User: How does a binder grip a surface where small hydrophobic patches lie among charged side chains? My case is a nanobody against a largely helical site on acyl carrier protein from Pseudomonadota.

Target: MEQVIDKALSDEAIVALLKRAYQFAKPEQADAAGRLTLDSTVESLGIDSLAALEMSGFVEEELDLHFQDDELVAIRSMRDLATLMRKHLDRRH

Starting nanobody: QVQLQESGGGLVQAGGSLRLSCAVSGITDSILLAYWYRQAPGKQRELVAIIIDNVYTFYADSAKGRFTISRDNTKNTVYLQMDNLKPEDTAVYYCNADDADGAYWGQGTQVTVSS

This is the structural model for those sequences.
């Protein structure tokens, strides 16, 4: 396996991934998924505790990450989740 | 209007190589996420590889060290280079990609690896 050269992910790529995660957790909310931005809040997206678990699990599986419980409880917006994703991706060498 | 067309599948001897291509047409922006999945008869569809933003790649354990995902930004095309193929790799391979507007699936291409 050749080493992957890590660079910062663009906001656009992260939003695309979060739209997938949201659609996975809330498959009936395609319109809301399409309008998701980094400024969308957990509350504005209607993310209850099950949906939060499903979204975070989706991201963890897709990117081979493991988020800590105290990190997850701090998430209030998609920007917070994006910051957490970048933090974990930056630590992978 | 957006279409994904996989190509490059076929019959190959064990130990051989294939390169799959996924040509994406009809998008107005670039590809942001791209995935290869596969599904063997009687099995669940499984993830093979991901490329994000031409920066981050991820491989399932079954693919690590043998498969390489890549893309050509000038052609909106995603590739899966498959080396040291095994009969266990026999499956239909599906391309799945996102732009800013949505996610799209291809029709699949058959890969058959004979012993």
């Amino acid at each position: 396996m050749e080493q992957v050269i890590d660079k910062a992910l663009s906001d656009e790529a992260i939003v695309a991934l979060l739209k997938r995660a949201y659609q996975f957790a809330k498959p009936e909310q395609a319109d809301a998924a399409g309008r998701l931005t980094l400024d969308s809040t957990v509350e504005s997206l209607g993310i209850d505790s099950l949906a939060a678990l499903e979204m975070s699990g989706f991201v963890e599986e897709e990117l081979d990450l493991h988020f800590q419980d105290d990190e997850l409880v701090a998430i209030r917006s998609m920007r917070d989740l994006a910051t957490l994703m970048r933090k974990h991706l930056d630590r992978r060498h | 209007q957006v279409q994904l067309q996989e190509s490059g599948g076929g019959l190959v001897q064990a130990g051989g190589s294939l390169r799959l291509s996924c040509a994406v047409s009809g998008i107005t922006d670039s590809i942001l996420l791209a995935y290869w999945y596969r599904q063997a008869p009687g099995k669940q569809r499984e993830l093979v590889a991901i490329i994000i933003d031409n920066v981050y790649t991820f491989y399932a354990d079954s693919a690590k060290g043998r498969f390489t995902i890549s893309r050509d930004n000038t052609k909106n095309t995603v590739y899966l280079q498959m080396d040291n193929l095994k009969p266990e790799d026999t499956a239909v391979y599906y391309c799945n990609a996102d732009d800013a507007d949505g996610a799209y699936w291809g029709q699949g291409t058959q890969v058959t690896v004979s012993s």

Advisor: It has to cover the hydrophobic parts while giving any polar group it buries a partner in place of water. Every structure and outcome here comes from a prediction, with no experiment behind it. Numbering runs sequentially along each chain, without an antibody scheme.

User: Take the starting nanobody as the reference. In CDR2, Asp53 hydrogen-bonds to the backbone and side chain of target Ser10 and touches Ala13. What does Asp53→Tyr do?

Advisor: Computed binding goes down sharply, and the mutant has no reliable placement on the target. A bulky ring probably cannot reproduce the short carboxylate's hydrogen bonds.

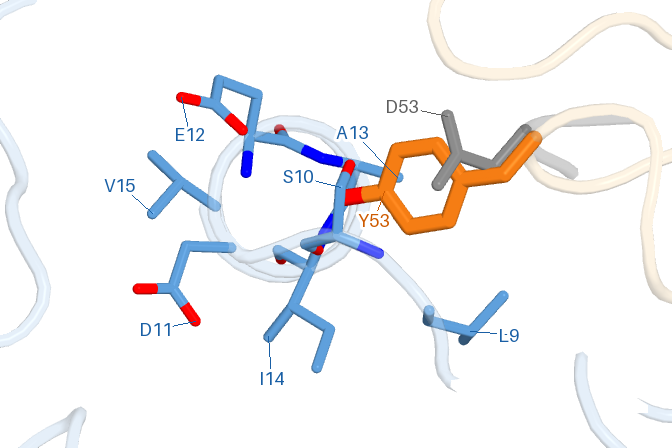
Asp53→Tyr is overlaid on the reference pose, with the old side chain gray, the new one orange and target residues, including Ser10 and Ala13, blue. Dashes in these pictures mark polar contacts in a single prediction; only those that persist from model to model count as bonds in the text.

User: Leu32 in CDR1 rests against target Glu12, Ala13 and Ala16. What about Leu32→Arg?

Advisor: Predicted affinity is far lower, and the binding geometry becomes uncertain. Despite the nearby glutamate, a surface formed partly by two alanines seems poorly suited to a long, charged side chain.

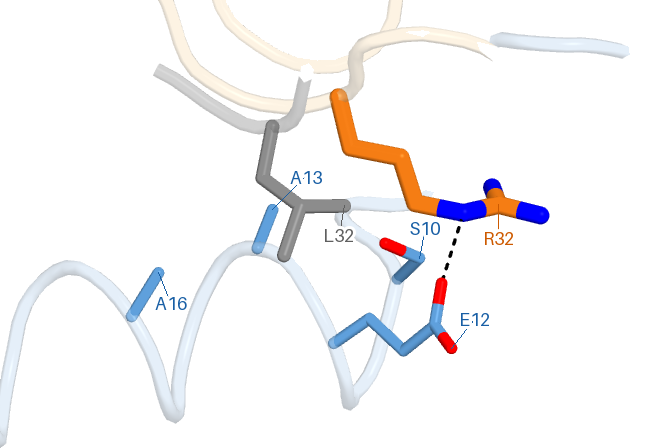
Leu32→Arg is shown beside target Glu12, Ala13 and Ala16.

User: And Tyr56→Arg in CDR2, where the tyrosine lies on target Leu9 and Leu89?

Advisor: Computed binding goes up, and this mutant becomes the reference. Arginine keeps both leucine contacts, hydrogen-bonds to the backbone of target Leu89 and forms a salt bridge with target Asp90. These gains plausibly outweigh repulsion from target Arg92 nearby.

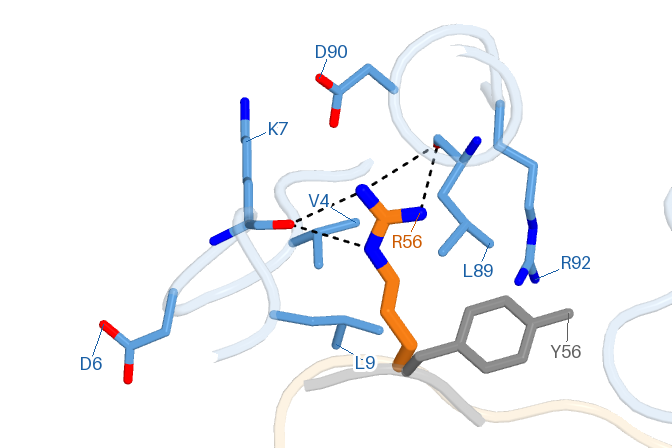
Tyr56→Arg appears with target Leu9, Leu89, Asp90 and Arg92.

User: Leu33 in CDR1 contacts target Ala16 and Leu17. How does Leu33→Met fare?

Advisor: It is much less likely to bind, by the model. Methionine reaches the same residues, but binder Tyr35 loses its hydrogen bond and packing with target Glu62, and binder Ile52 loses target Leu17. The changed shape appears to unsettle its neighbours.

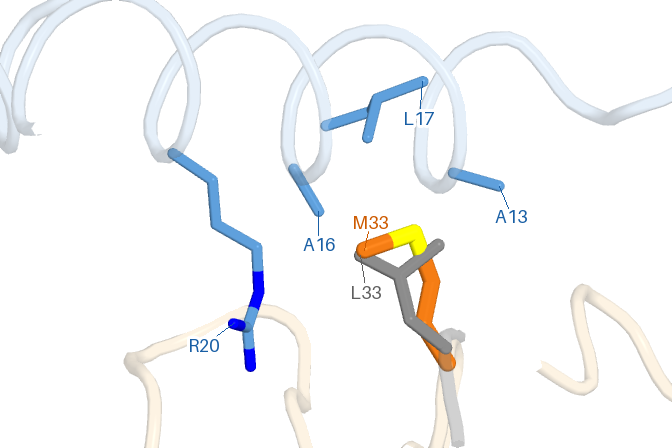
Leu33→Met is drawn near target Ala16, Leu17 and Arg20.

User: What if Arg56→Pro replaces the new arginine, with its links to target Leu9, Leu89 and Asp90?

Advisor: Predicted affinity is higher, so Pro56 enters the reference. Proline itself makes no consistent contact. However, binder Thr57 now hydrogen-bonds to the backbone of target Glu62 and touches target Leu63, which binder Phe58 releases, while binder Leu33 reaches target Arg20. Proline restricts the backbone and may favor a loop shape that seats these residues better.

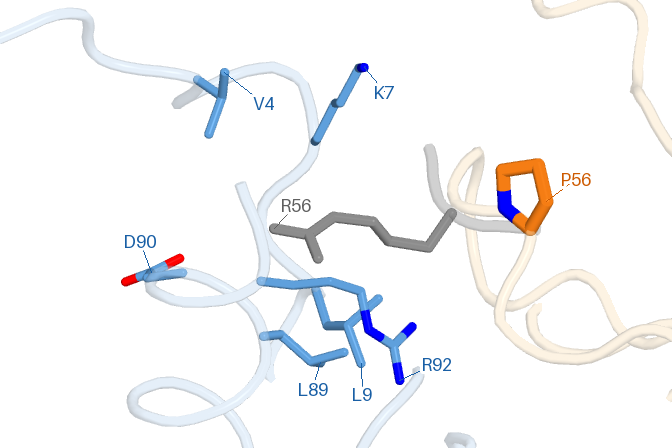
Arg56→Pro is shown with target Leu9, Leu89 and Asp90.

User: Binder Asp53 still hydrogen-bonds to target Ser10. What happens with Asp53→Ile?

Advisor: Computed binding goes down steeply, with no dependable pose. Isoleucine's side chain cannot hydrogen-bond. Together with the tyrosine result, this suggests that the position needs a compact polar group.

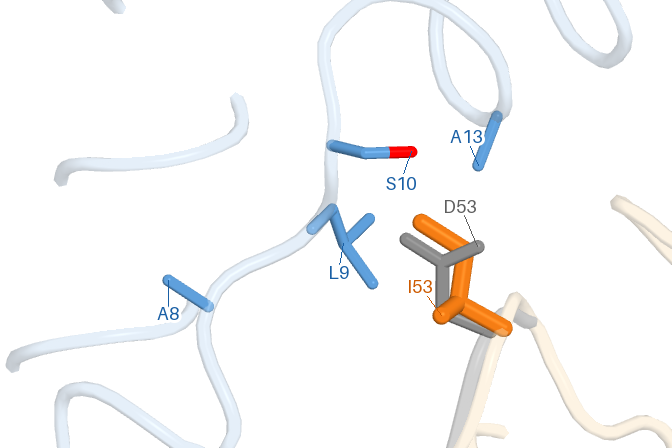
Asp53→Ile is overlaid on the reference pose near target Leu9, Ser10 and Ala13.

User: Tyr35 in CDR1 lies against target Arg20 and Glu62 and hydrogen-bonds to the latter. What does Tyr35→Gln give?

Advisor: It gives far lower predicted affinity, and the model cannot settle on a complex. Glutamine can donate a hydrogen bond, but probably lacks the reach and flat packing surface of tyrosine.

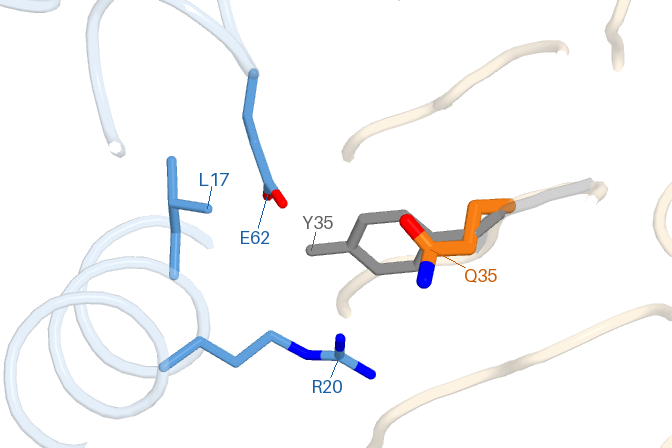
Tyr35→Gln is placed on the reference pose beside target Leu17, Arg20 and Glu62.

User: In CDR3, Asp98 forms a salt bridge with target Arg20. How about Asp98→Phe?

Advisor: Computed binding is about the same, and the reference keeps aspartate. The ring lies against target Arg20, which gains a hydrogen bond with binder Tyr35 and loses one with binder Asn96. The exchanges seem to cancel.

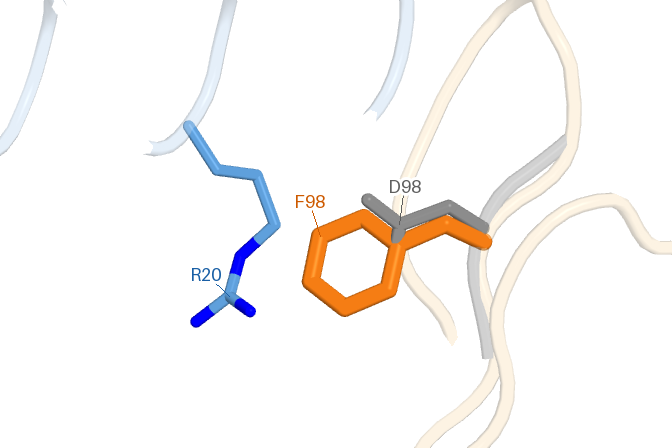
Asp98→Phe is drawn next to target Arg20.

User: Ala100, also in CDR3, only grazes target Lys19. Does Ala100→Pro change anything?

Advisor: Predicted affinity is essentially unchanged, so alanine stays. Proline has no lasting contact with the target, and there was presumably little to lose here.

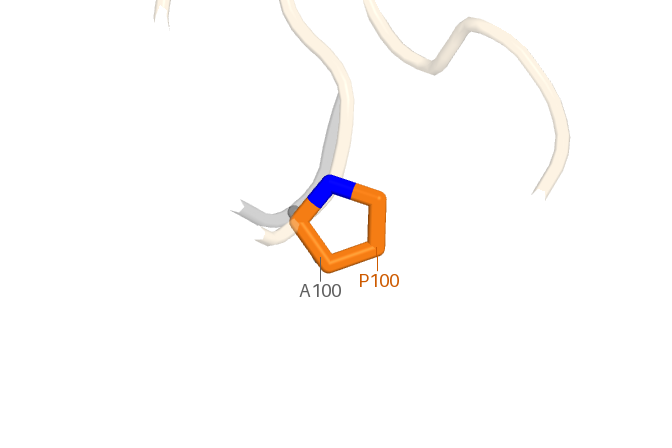
Ala100→Pro is shown with no target residue close enough to draw.

User: Binder Pro56 has no regular partner on the target. What follows from Pro56→Glu?

Advisor: Computed binding goes down a long way. Glutamate touches target Leu9 and His93 and hydrogen-bonds to the histidine, but the contacts that binder Thr57 and Leu33 gained with proline disappear, and binder Phe58 returns to target Leu63. This supports the idea that loop shape matters more here than direct contact, though the negative charge may also hurt.

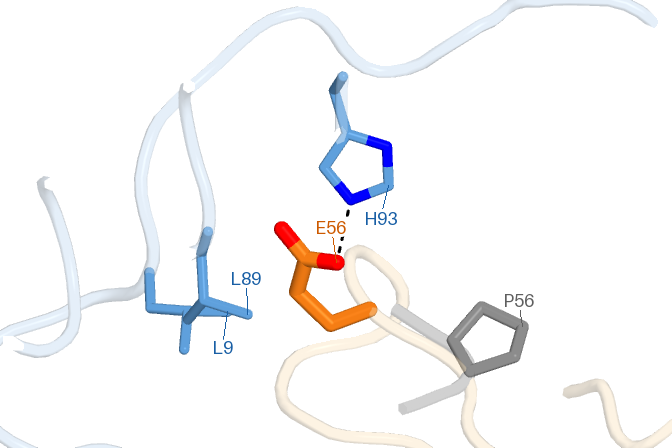
Pro56→Glu appears with target Leu9, Leu89 and His93.

User: Back at binder Leu32, over target Glu12, Ala13 and Ala16, what does Leu32→Trp do?

Advisor: By the model, the mutant is far less likely to bind, and its position on the target is unresolved. The indole is hydrophobic but may be too large to fit against this helix.

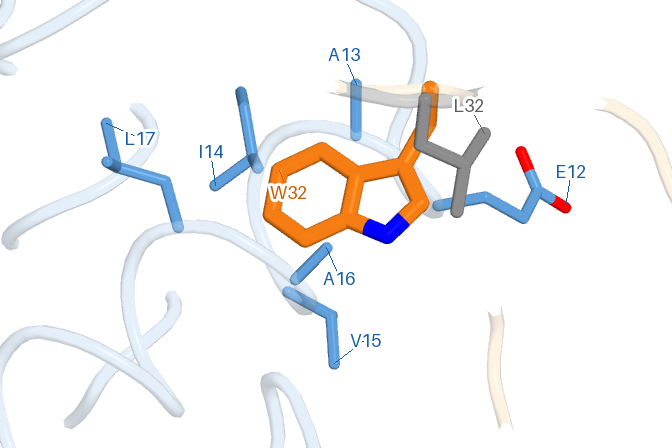
Leu32→Trp is superimposed on the reference pose at target Glu12, Ala13 and Ala16.

User: Ile50 in CDR2 leans on target Glu62. And Ile50→Val?

Advisor: Predicted affinity is lower. Valine, one carbon smaller, hardly reaches the glutamate. Binder Tyr35 gains a hydrogen bond to target Arg20, apparently too little to repay the lost packing.

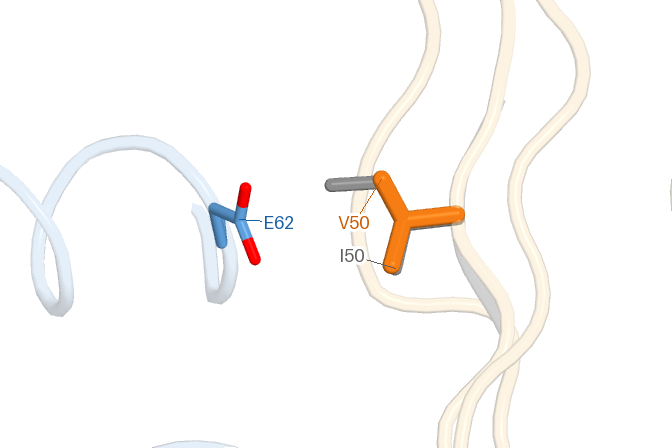
Ile50→Val is shown beside target Glu62.

User: What about Asp98→Trp, at the binder's salt bridge with target Arg20?

Advisor: Computed binding holds roughly level, and the reference stands. Like phenylalanine, tryptophan covers the arginine, whose hydrogen bond again shifts from binder Asn96 to Tyr35. An aromatic face seems a fair substitute for the charge pair.

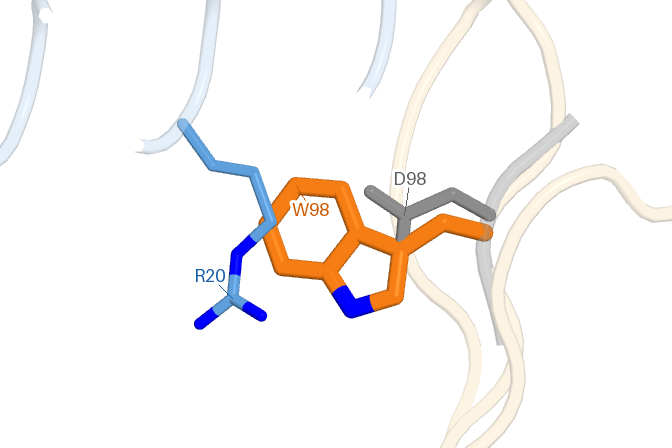
Asp98→Trp appears alongside target Arg20.

User: How does Tyr35→Leu fare, given that the binder's tyrosine meets target Arg20 and Glu62?

Advisor: Predicted affinity is much lower, and no trustworthy complex emerges. Leucine offers neither ring nor hydroxyl, so hydrophobicity alone looks insufficient between these charged residues.

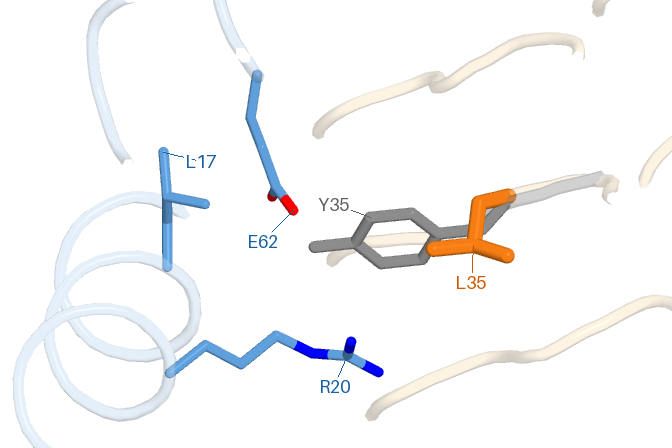
Tyr35→Leu is overlaid on the reference pose near target Leu17, Arg20 and Glu62.

User: Binder Leu33 now touches target Ala16, Leu17 and Arg20. What is the effect of Leu33→Phe?

Advisor: The model rates it much less likely to bind and cannot place it with confidence. Since both flexible methionine and a rigid ring do poorly, this spot probably selects for leucine's shape.

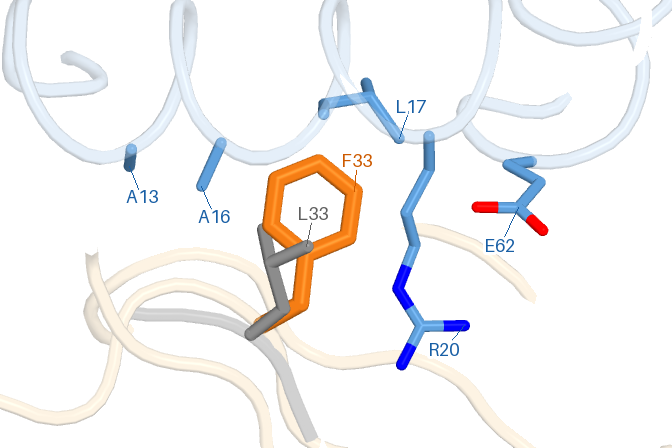
Leu33→Phe is laid over the reference pose with target Ala16, Leu17 and Arg20.

User: And Leu32→Met, where the binder's leucine covers target Glu12, Ala13 and Ala16?

Advisor: Computed binding goes down sharply. Methionine touches the same residues, so the contacts do not explain the loss. Its greater flexibility is one possible cost.

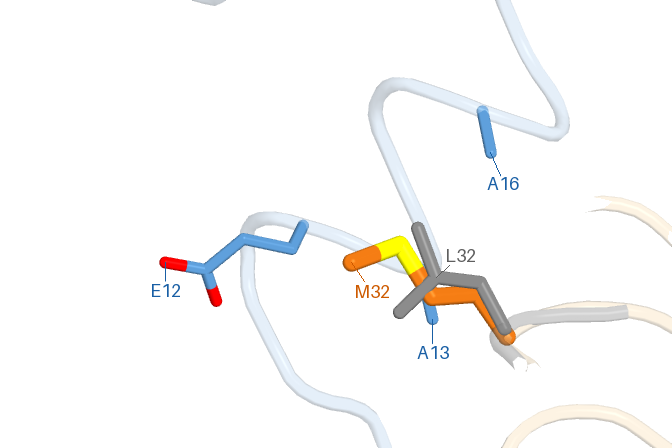
Leu32→Met is drawn against target Glu12, Ala13 and Ala16.

User: Ala103 in CDR3 just brushes target Arg20. What does Ala103→Ser do?

Advisor: Predicted affinity is higher, and Ser103 joins Pro56 in the reference. Serine hydrogen-bonds to the arginine. The likely benefit is an added polar partner that takes up very little room.

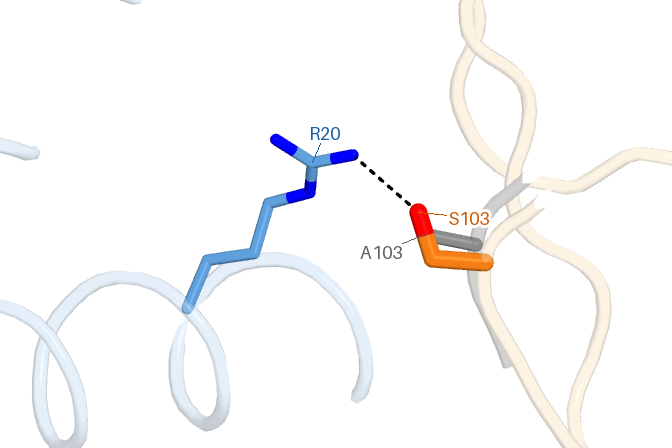
Ala103→Ser is shown with target Arg20.

User: What happens with Tyr35→Gly, at the binder's contact with target Arg20 and Glu62?

Advisor: This mutant is far less likely to bind, by the model, and lacks a convincing pose. Glycine removes the side chain altogether. As with glutamine and leucine, the probable cause is the loss of a ring that both packs and positions a hydroxyl.

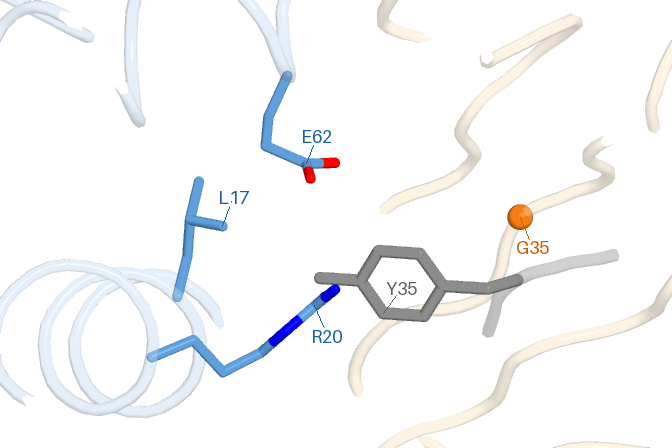
Tyr35→Gly is superimposed on the reference pose by target Leu17, Arg20 and Glu62.

User: Val55 in CDR2 sits against target Leu9. How about Val55→Thr?

Advisor: Computed binding goes down, so valine stays. Threonine only skims target Ala8 and Leu9. It is similar in shape, but a hydroxyl in place of a methyl presumably makes a poorer neighbour for leucine.

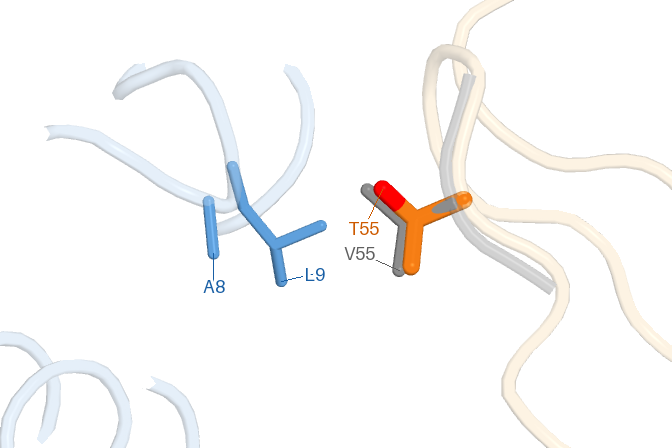
Val55→Thr appears near target Ala8 and Leu9.

User: Which design is best overall?

Advisor: It is Tyr56→Pro/Ala103→Ser, with far higher predicted affinity than the start and a confidently modelled interface.

Its sequence: QVQLQESGGGLVQAGGSLRLSCAVSGITDSILLAYWYRQAPGKQRELVAIIIDNVPTFYADSAKGRFTISRDNTKNTVYLQMDNLKPEDTAVYYCNADDADGSYWGQGTQVTVSS

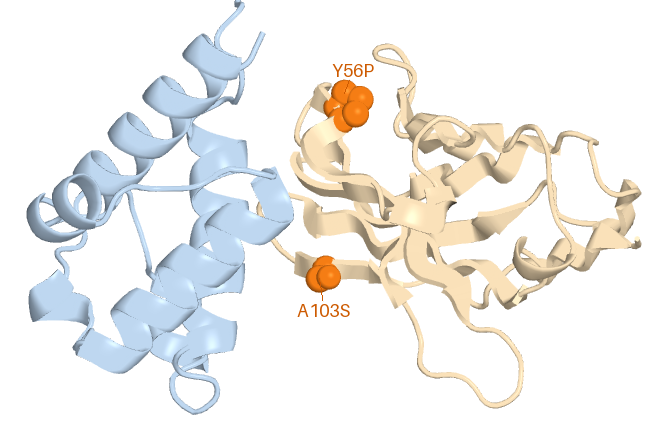
The whole final complex has the target in pale blue and the binder in pale orange, with the side chains from Tyr56→Pro/Ala103→Ser as orange spheres.

User: So what does this target want from a binder?

Advisor: The predictions favor a closely fitted CDR1: Leu32 and Leu33 on the target helix around Ala13, Ala16 and Leu17, and Tyr35 spanning target Arg20 and Glu62. Every replacement tried at these positions is very costly, even methionine for leucine.

In CDR2, they favor Asp53 for hydrogen bonds to target Ser10, Ile50 against target Glu62, and hydrophobic Val55 on target Leu9. Binder Ile52 also covers target Leu9 and Leu17, though no mutant tests it. Proline does best at binder position 56, apparently by helping neighbouring Thr57 reach the target.

In CDR3, they favor polar partners around target Arg20, supplied by binder Asn96, Asp98 and Ser103. This loop is more forgiving, accepting an aromatic ring at 98 or proline at 100 with little change in predicted affinity.

The changes to avoid in the binder are reshaping those leucines, replacing Tyr35, putting bulky or nonpolar groups at 53, shortening Ile50, making 55 polar and placing glutamate at 56.